Client: A lysine stands out on one helix of my target, a protein adenylyltransferase from unclassified Candidatus Micrarchaeota. I have a nanobody, numbered sequentially along its chain.

Target, possibly a single domain: MKGRVGSLLKRIVSFLVANGACEVKLFGSYARGQQRKGSDVDLLVEFKGRKSLLEVVGLENRLAEKFGIKIELLSEEALSPYLRESVLKEAKVLL

Starting nanobody: QVQLAESGGGLVQPGGSLRLSCSASGGTVEILDMGWYRQAPGKQRELVASIDSIFGRGTNYADSVKGRFTISRDNVEKRVYLEMNNLKPEDTAVYYCNASVVFGDYWGQGTQVTVSS

Modelled complex:
Amino acid sequence: MKGRVGSLLKRIVSFLVANGACEVKLFGSYARGQQRKGSDVDLLVEFKGRKSLLEVVGLENRLAEKFGIKIELLSEEALSPYLRESVLKEAKVLL
Amino acid sequence: QVQLAESGGGLVQPGGSLRLSCSASGGTVEILDMGWYRQAPGKQRELVASIDSIFGRGTNYADSVKGRFTISRDNVEKRVYLEMNNLKPEDTAVYYCNASVVFGDYWGQGTQVTVSS
Repeated sequence: MKGRVGSLLKRIVSFLVANGACEVKLFGSYARGQQRKGSDVDLLVEFKGRKSLLEVVGLENRLAEKFGIKIELLSEEALSPYLRESVLKEAKVLL
Repeated sequence: QVQLAESGGGLVQPGGSLRLSCSASGGTVEILDMGWYRQAPGKQRELVASIDSIFGRGTNYADSVKGRFTISRDNVEKRVYLEMNNLKPEDTAVYYCNASVVFGDYWGQGTQVTVSS
């Protein structure tokens, strides 16, 4: 029913929603279809409530353990102003 | 919301061919997979073929259509095709386009395929 990347993204987003995510967008090499062995999955995430940096790093660690790949979680506000426009242009809305 | 439009159904003789097309439009959430399901009278809707739409690499086919049907996508647009060859009377059904997002599915209205001599 689903492709391997599509199934992976559904599982990742489901995990994030269970932990309070309300928006998730894919960017980076996966959004461009240019991922290679070892590529990170790069996500822009907004949470319903406030999360500390330590909590976000904890989620990244849990994601890496569960899925066996590095998943980077960023907020839009954490993007460099010089990169923000290009990242948002390529971003694919998942949630 | 995503809107799906199917075309390409019709009446053919056994052994004939048809090509179904489906286009997706609207919506802001990325489509992860697209595919075709079919439903014959008195039967449940079943998967015929699917393709990973976000990156276009994976395909999946029902055993009953392997080697006869081919799903493909247009790299430029949100459009998928189902090439149906060597059609048999048991392929007679309404064929539905499907698009899957993270938390749900969208369906077309269906196109009739009838294989009869």

Consultant: That is the target's K10, flanked by hydrophobic helix residues and near the K92–L95 strand. All structures and binding outcomes here are computed, not measured.

Client: Assume V29L is introduced into the nanobody. Is binding predicted to drop?

Consultant: Yes, sharply. V29 in CDR1 rests against the target's L94, and the variant has no reliable pose. Leucine's extra bulk may fit poorly in this setting.

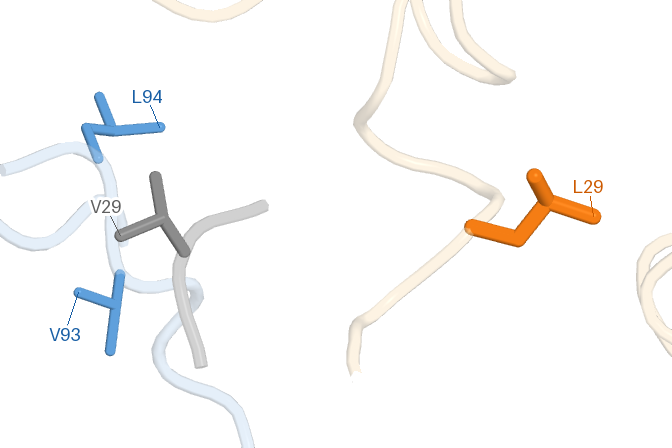
V29L overlaid on the starting pose near V93 and L94, with old side chains gray, new ones orange and target residues blue. These views use one predicted model apiece and draw its polar contacts as dashes; the text goes by what most predictions agree on, which may be fewer bonds.

Client: Does D52T/F55S/V101T make it a weaker binder?

Consultant: Much weaker, by prediction, with no settled pose. The binder's D52 and V101 only graze the target, while F55 in CDR2 covers the target's V5, Y30 and G33. Losing that ring is a plausible cause, though untested alone.

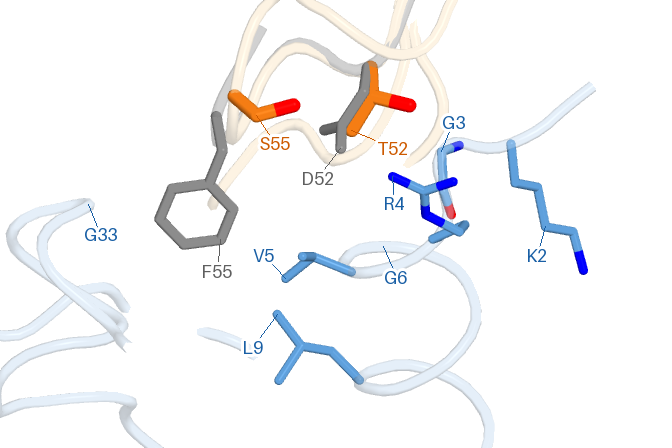
F55S and D52T overlaid on the starting pose near V5 and G33.

Client: Does L32H improve binding over the current lead?

Consultant: No, predicted binding declines steeply, and the placement becomes uncertain. L32 in CDR1 lies against the target's K10, whose long hydrocarbon stem may suit leucine better than a polar ring.

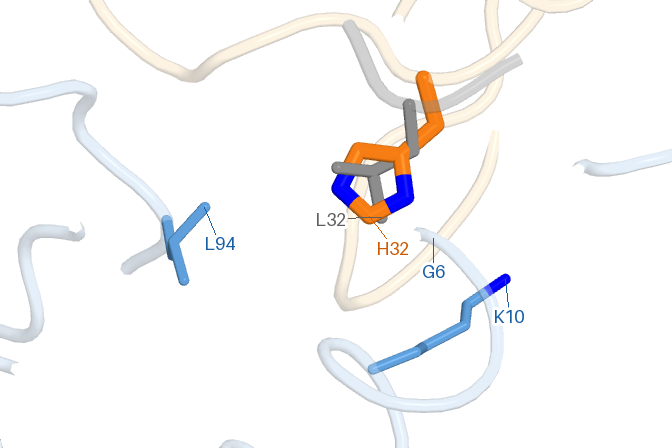
L32H near G6, K10 and L94.

Client: What does V102R do to affinity?

Consultant: It greatly lowers predicted affinity, leaving no dependable pose. V102 in CDR3 sits on the target's V13 and L94. Arginine would bring bulk and positive charge to a greasy patch beside K10.

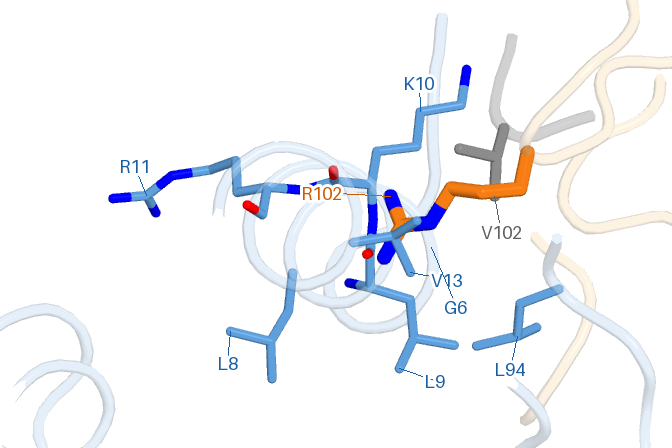
V102R overlaid on the starting pose near K10, V13 and L94.

Client: Assume S100N/V102I. Is binding predicted to drop?

Consultant: Yes, with no clear pose. The binder's S100 hydrogen-bonds to the target's K10, and V102 fills the neighboring patch. Either larger replacement could disturb that fit.

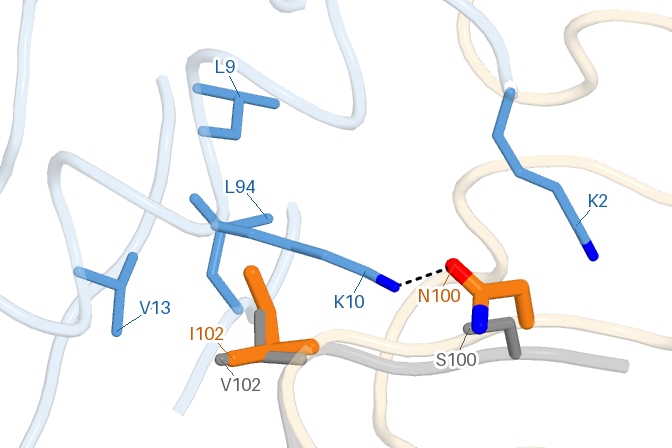
V102I and S100N near K10, V13 and L94.

Client: Does S100D/F103M weaken binding?

Consultant: No, it is predicted to strengthen it, making this the current lead. The binder's D100 turns the hydrogen bond with K10 into a salt bridge and touches the target's K2. M103 keeps phenylalanine's contact with V13 but gives up V17 and L95, while the binder's V102 gains K10. Charge pairing is an appealing explanation, but the mutations arrive together.

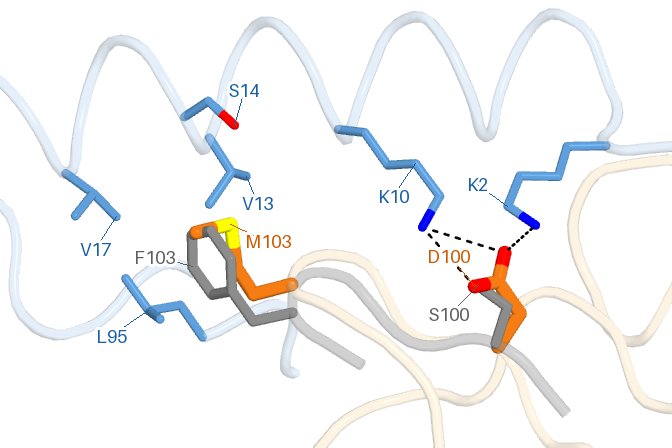
F103M and S100D near K2, K10 and V13.

Client: Does E30D improve on the current lead?

Consultant: No, predicted binding is on a par, so E30 stays. Both acids at this CDR1 position touch the target's K92 and V93 and pair backbone to backbone with V93. Aspartate adds a hydrogen bond to V93's backbone, without evident benefit.

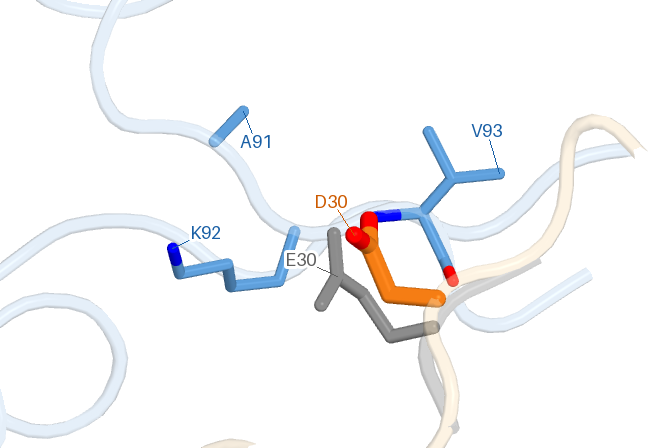
E30D beside K92 and V93.

Client: What does V29L/F55Y do to affinity?

Consultant: Predicted affinity falls heavily, with no trustworthy pose. In the current lead, V29 touches the target's L95, and F55 meets V5, L9 and L26. Both mutations enlarge side chains already in contact, so crowding is possible.

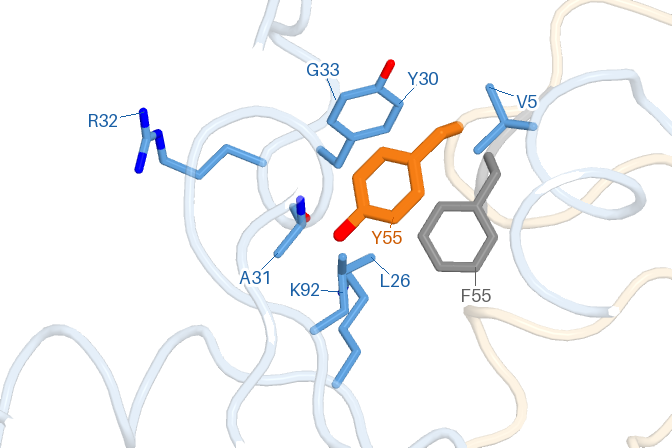
F55Y overlaid on the lead's pose near V5, L26 and Y30.

Client: Assume T28N/I54F. Is binding predicted to drop?

Consultant: Yes, severely, and no convincing pose emerges. The binder's T28 brushes the target's V93, and I54 in CDR2 leans on K92. Those contacts don't reveal which mutation is responsible.

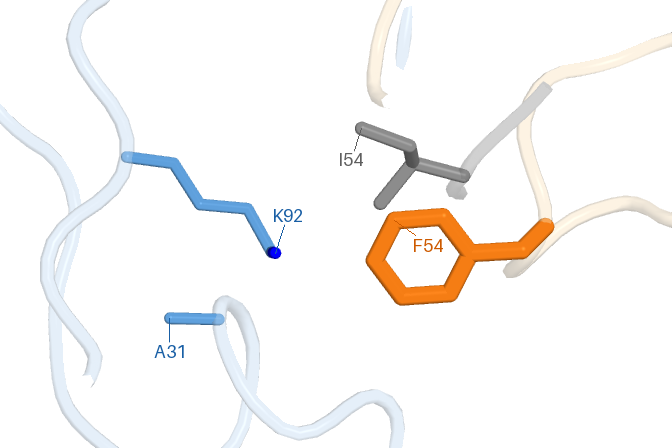
I54F overlaid on the lead's pose near A31 and K92.

Client: Does V29L alone weaken the current lead?

Consultant: Yes, greatly, in the prediction. Valine's contact with the target's L95 gives way to an uncertain pose, so the altered CDR3 does not make leucine acceptable.

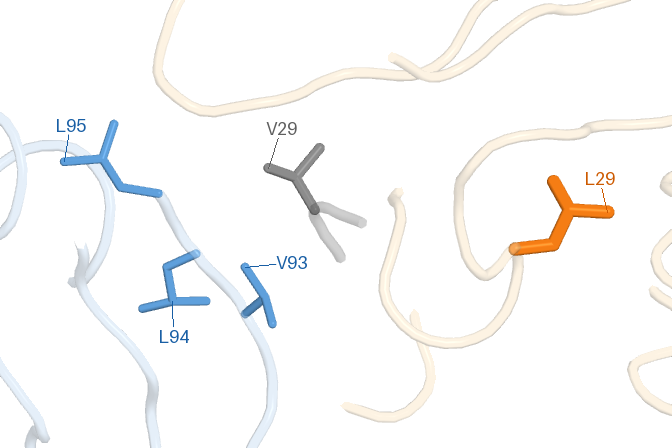
V29L overlaid on the lead's pose near V93, L94 and L95.

Client: Does D33L/D100G improve binding?

Consultant: No, predicted binding declines sharply, without a stable placement. The binder's D33 skims the target's K2 and G3, while D100 pairs with K10. Removing both acids probably leaves these lysines poorly complemented.

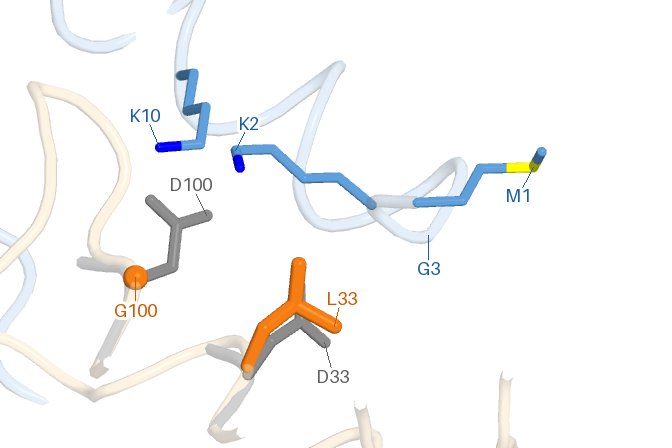
D33L and D100G overlaid on the lead's pose near K2 and K10.

Client: What does D52G/D100P/V102S do to affinity?

Consultant: It cuts predicted affinity drastically, leaving the pose unresolved. The binder's D52 is peripheral, but proline cannot make D100's salt bridge, and serine is a poor substitute for V102 against the target's K10, V13 and L94. Either loss could matter.

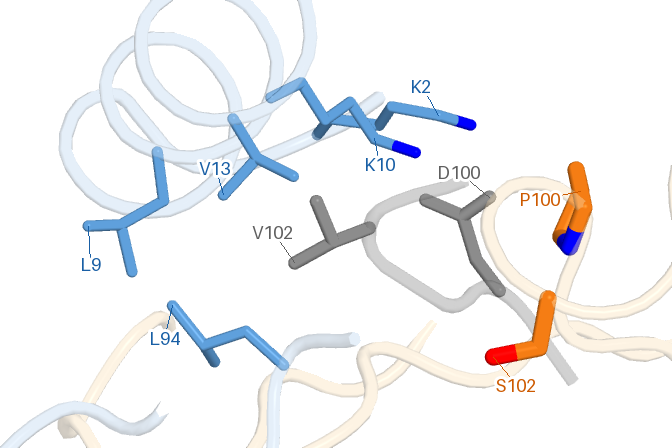
V102S and D100P overlaid on the lead's pose near K10, V13 and L94.

Client: Assume F55Y alone. Is binding predicted to drop?

Consultant: No, it is predicted to stay level, and the lead stands. The ring keeps the target's V5, trades L9 and L26 for G33, and gains a hydrogen bond to Y30's backbone. Gains and losses may cancel. This points to V29L as the liability in V29L/F55Y.

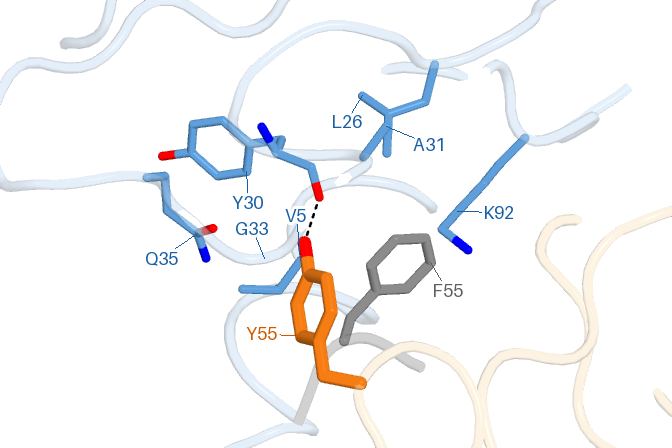
F55Y near V5, Y30 and G33.

Client: Does T28I weaken binding?

Consultant: Yes, it is predicted to be far weaker, with no reliable pose. The binder's T28 has only a glancing contact with the target's V93, which doesn't explain so large an effect.

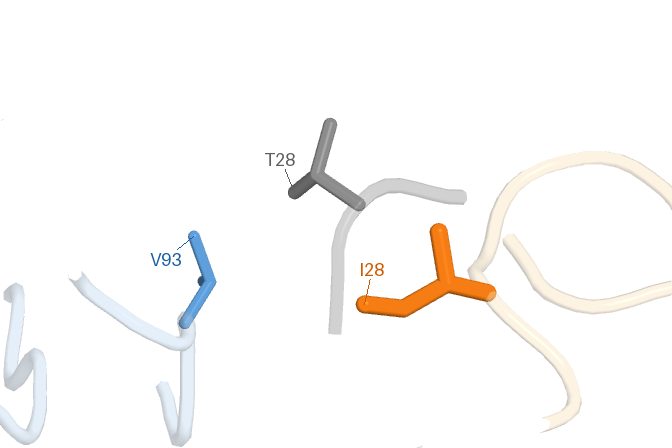
T28I overlaid on the lead's pose near V93.

Client: Does D100M improve on the current lead?

Consultant: No, predicted binding declines steeply and the pose is uncertain. Methionine can form neither aspartate's salt bridge nor serine's hydrogen bond with the target's K10, suggesting this position needs a small polar partner for the lysine.

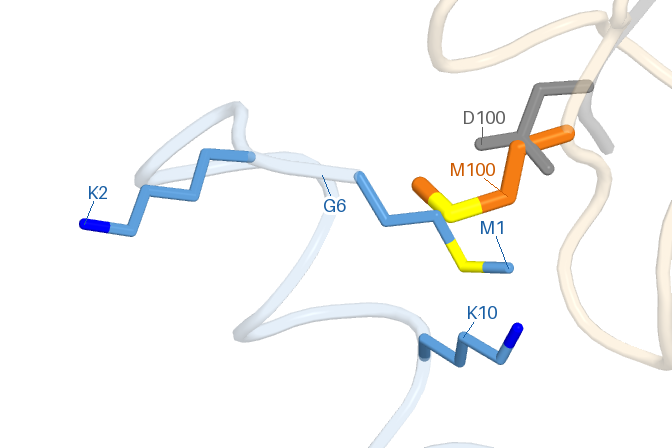
D100M near K2 and K10.

Client: What does D52E/R57F/G104I do to affinity?

Consultant: It lowers predicted affinity. The binder's E52 reaches the target's G3, which D52 only grazes. Position 57 makes no lasting contact either way, and I104 lacks glycine's light touch on K10. The binder's M103 also leaves V13, perhaps because replacing the adjacent flexible glycine reshapes CDR3.

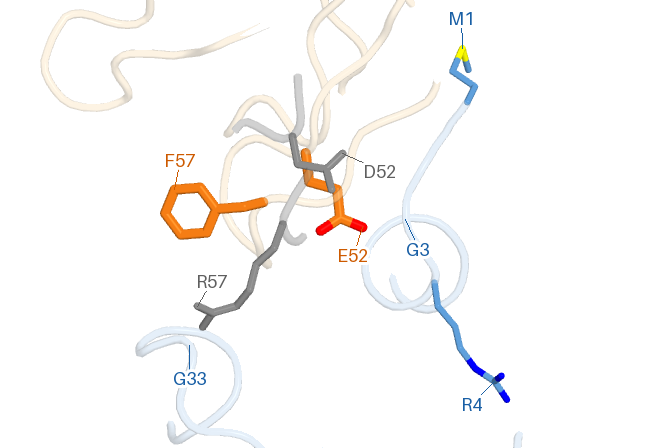
D52E and R57F near M1, G3 and G33.

Client: Assume V29L/I54F/F55Y. Is binding predicted to drop?

Consultant: No, it is predicted to rise, and this becomes the current lead. Where I54 touches only the target's K92, F54 also reaches L9, L26 and L94. Y55 sits on V5, Y30 and G33, hydrogen-bonding to Y30's backbone, while L29 keeps L95. The binder's E30 regains its starting salt bridge with K92, and R57 bonds to G33's backbone.

Since V29L/F55Y fares badly, I54F makes the difference here, plausibly by filling hydrophobic space that Y55 vacates. It fares badly with T28N, however, so its benefit may depend on its partners.

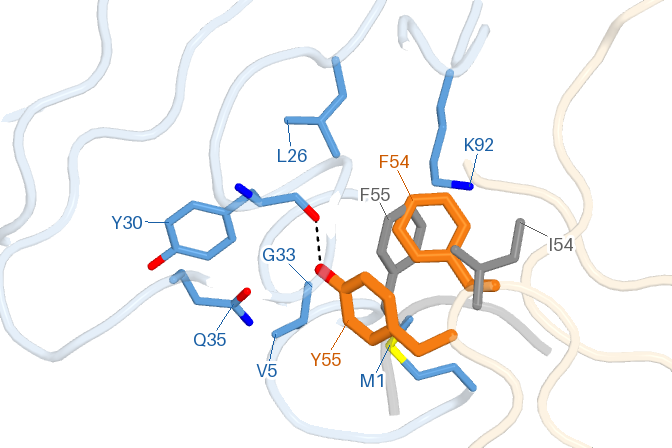
F55Y and I54F near V5, L26, Y30 and K92.

Client: Does D105E weaken binding?

Consultant: No, predicted binding is stronger, and the mutation is kept. Neither acid at this CDR3 position touches the target consistently, and the binder's V102 loses a backbone hydrogen bond to K10. The contacts don't account for the gain.

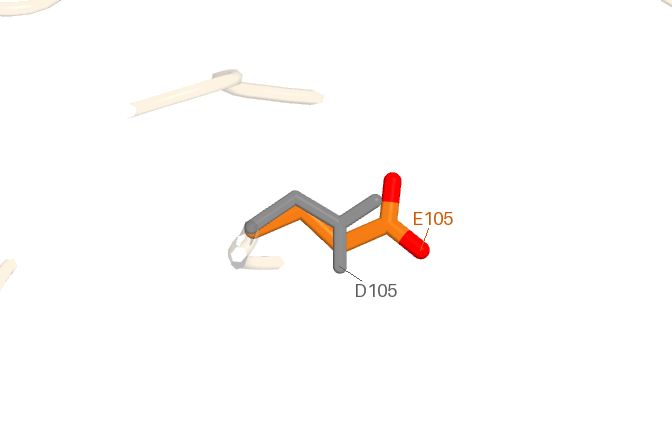
D105E, with no target residue close enough to draw.

Client: Which design is best overall?

Consultant: The one carrying V29L/I54F/F55Y/S100D/F103M/D105E. It is predicted to bind far better than the start, though confidence in its interface is only moderate.

Final nanobody: QVQLAESGGGLVQPGGSLRLSCSASGGTLEILDMGWYRQAPGKQRELVASIDSFYGRGTNYADSVKGRFTISRDNVEKRVYLEMNNLKPEDTAVYYCNADVVMGEYWGQGTQVTVSS

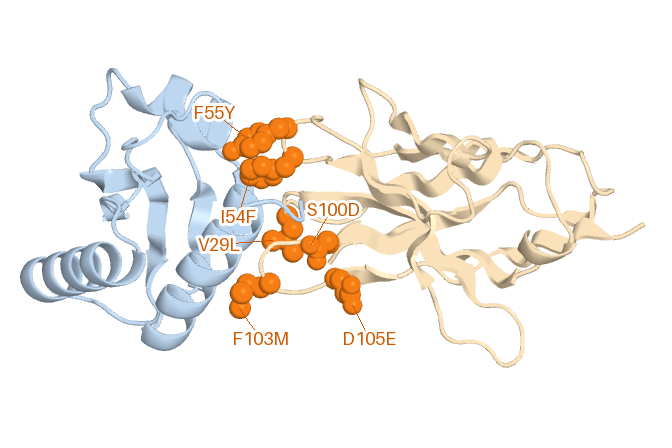
The final complex, with the target pale blue, the binder pale orange and side chains differing from the start as orange spheres.

Client: So what does this target want from a binder?

Consultant: The predictions favor an acid at binder position 100 facing the target's K10, a compact hydrophobic residue at 102 against V13 and L94, and a nonpolar one at 103 on V13. In CDR2, they favor phenylalanine at 54 over L9, L26 and L94, with tyrosine at 55 reaching Y30's backbone. In CDR1, either acid suits position 30 along the K92–V93 strand, while L32 and D33 meet the target's N-terminus. Glutamate is favored at 105, for unclear reasons.

They argue against arginine at 102, methionine at 100, histidine at 32 and isoleucine at 28. Leucine at 29 is favored only in the company of F54 and Y55, so those three are best kept together.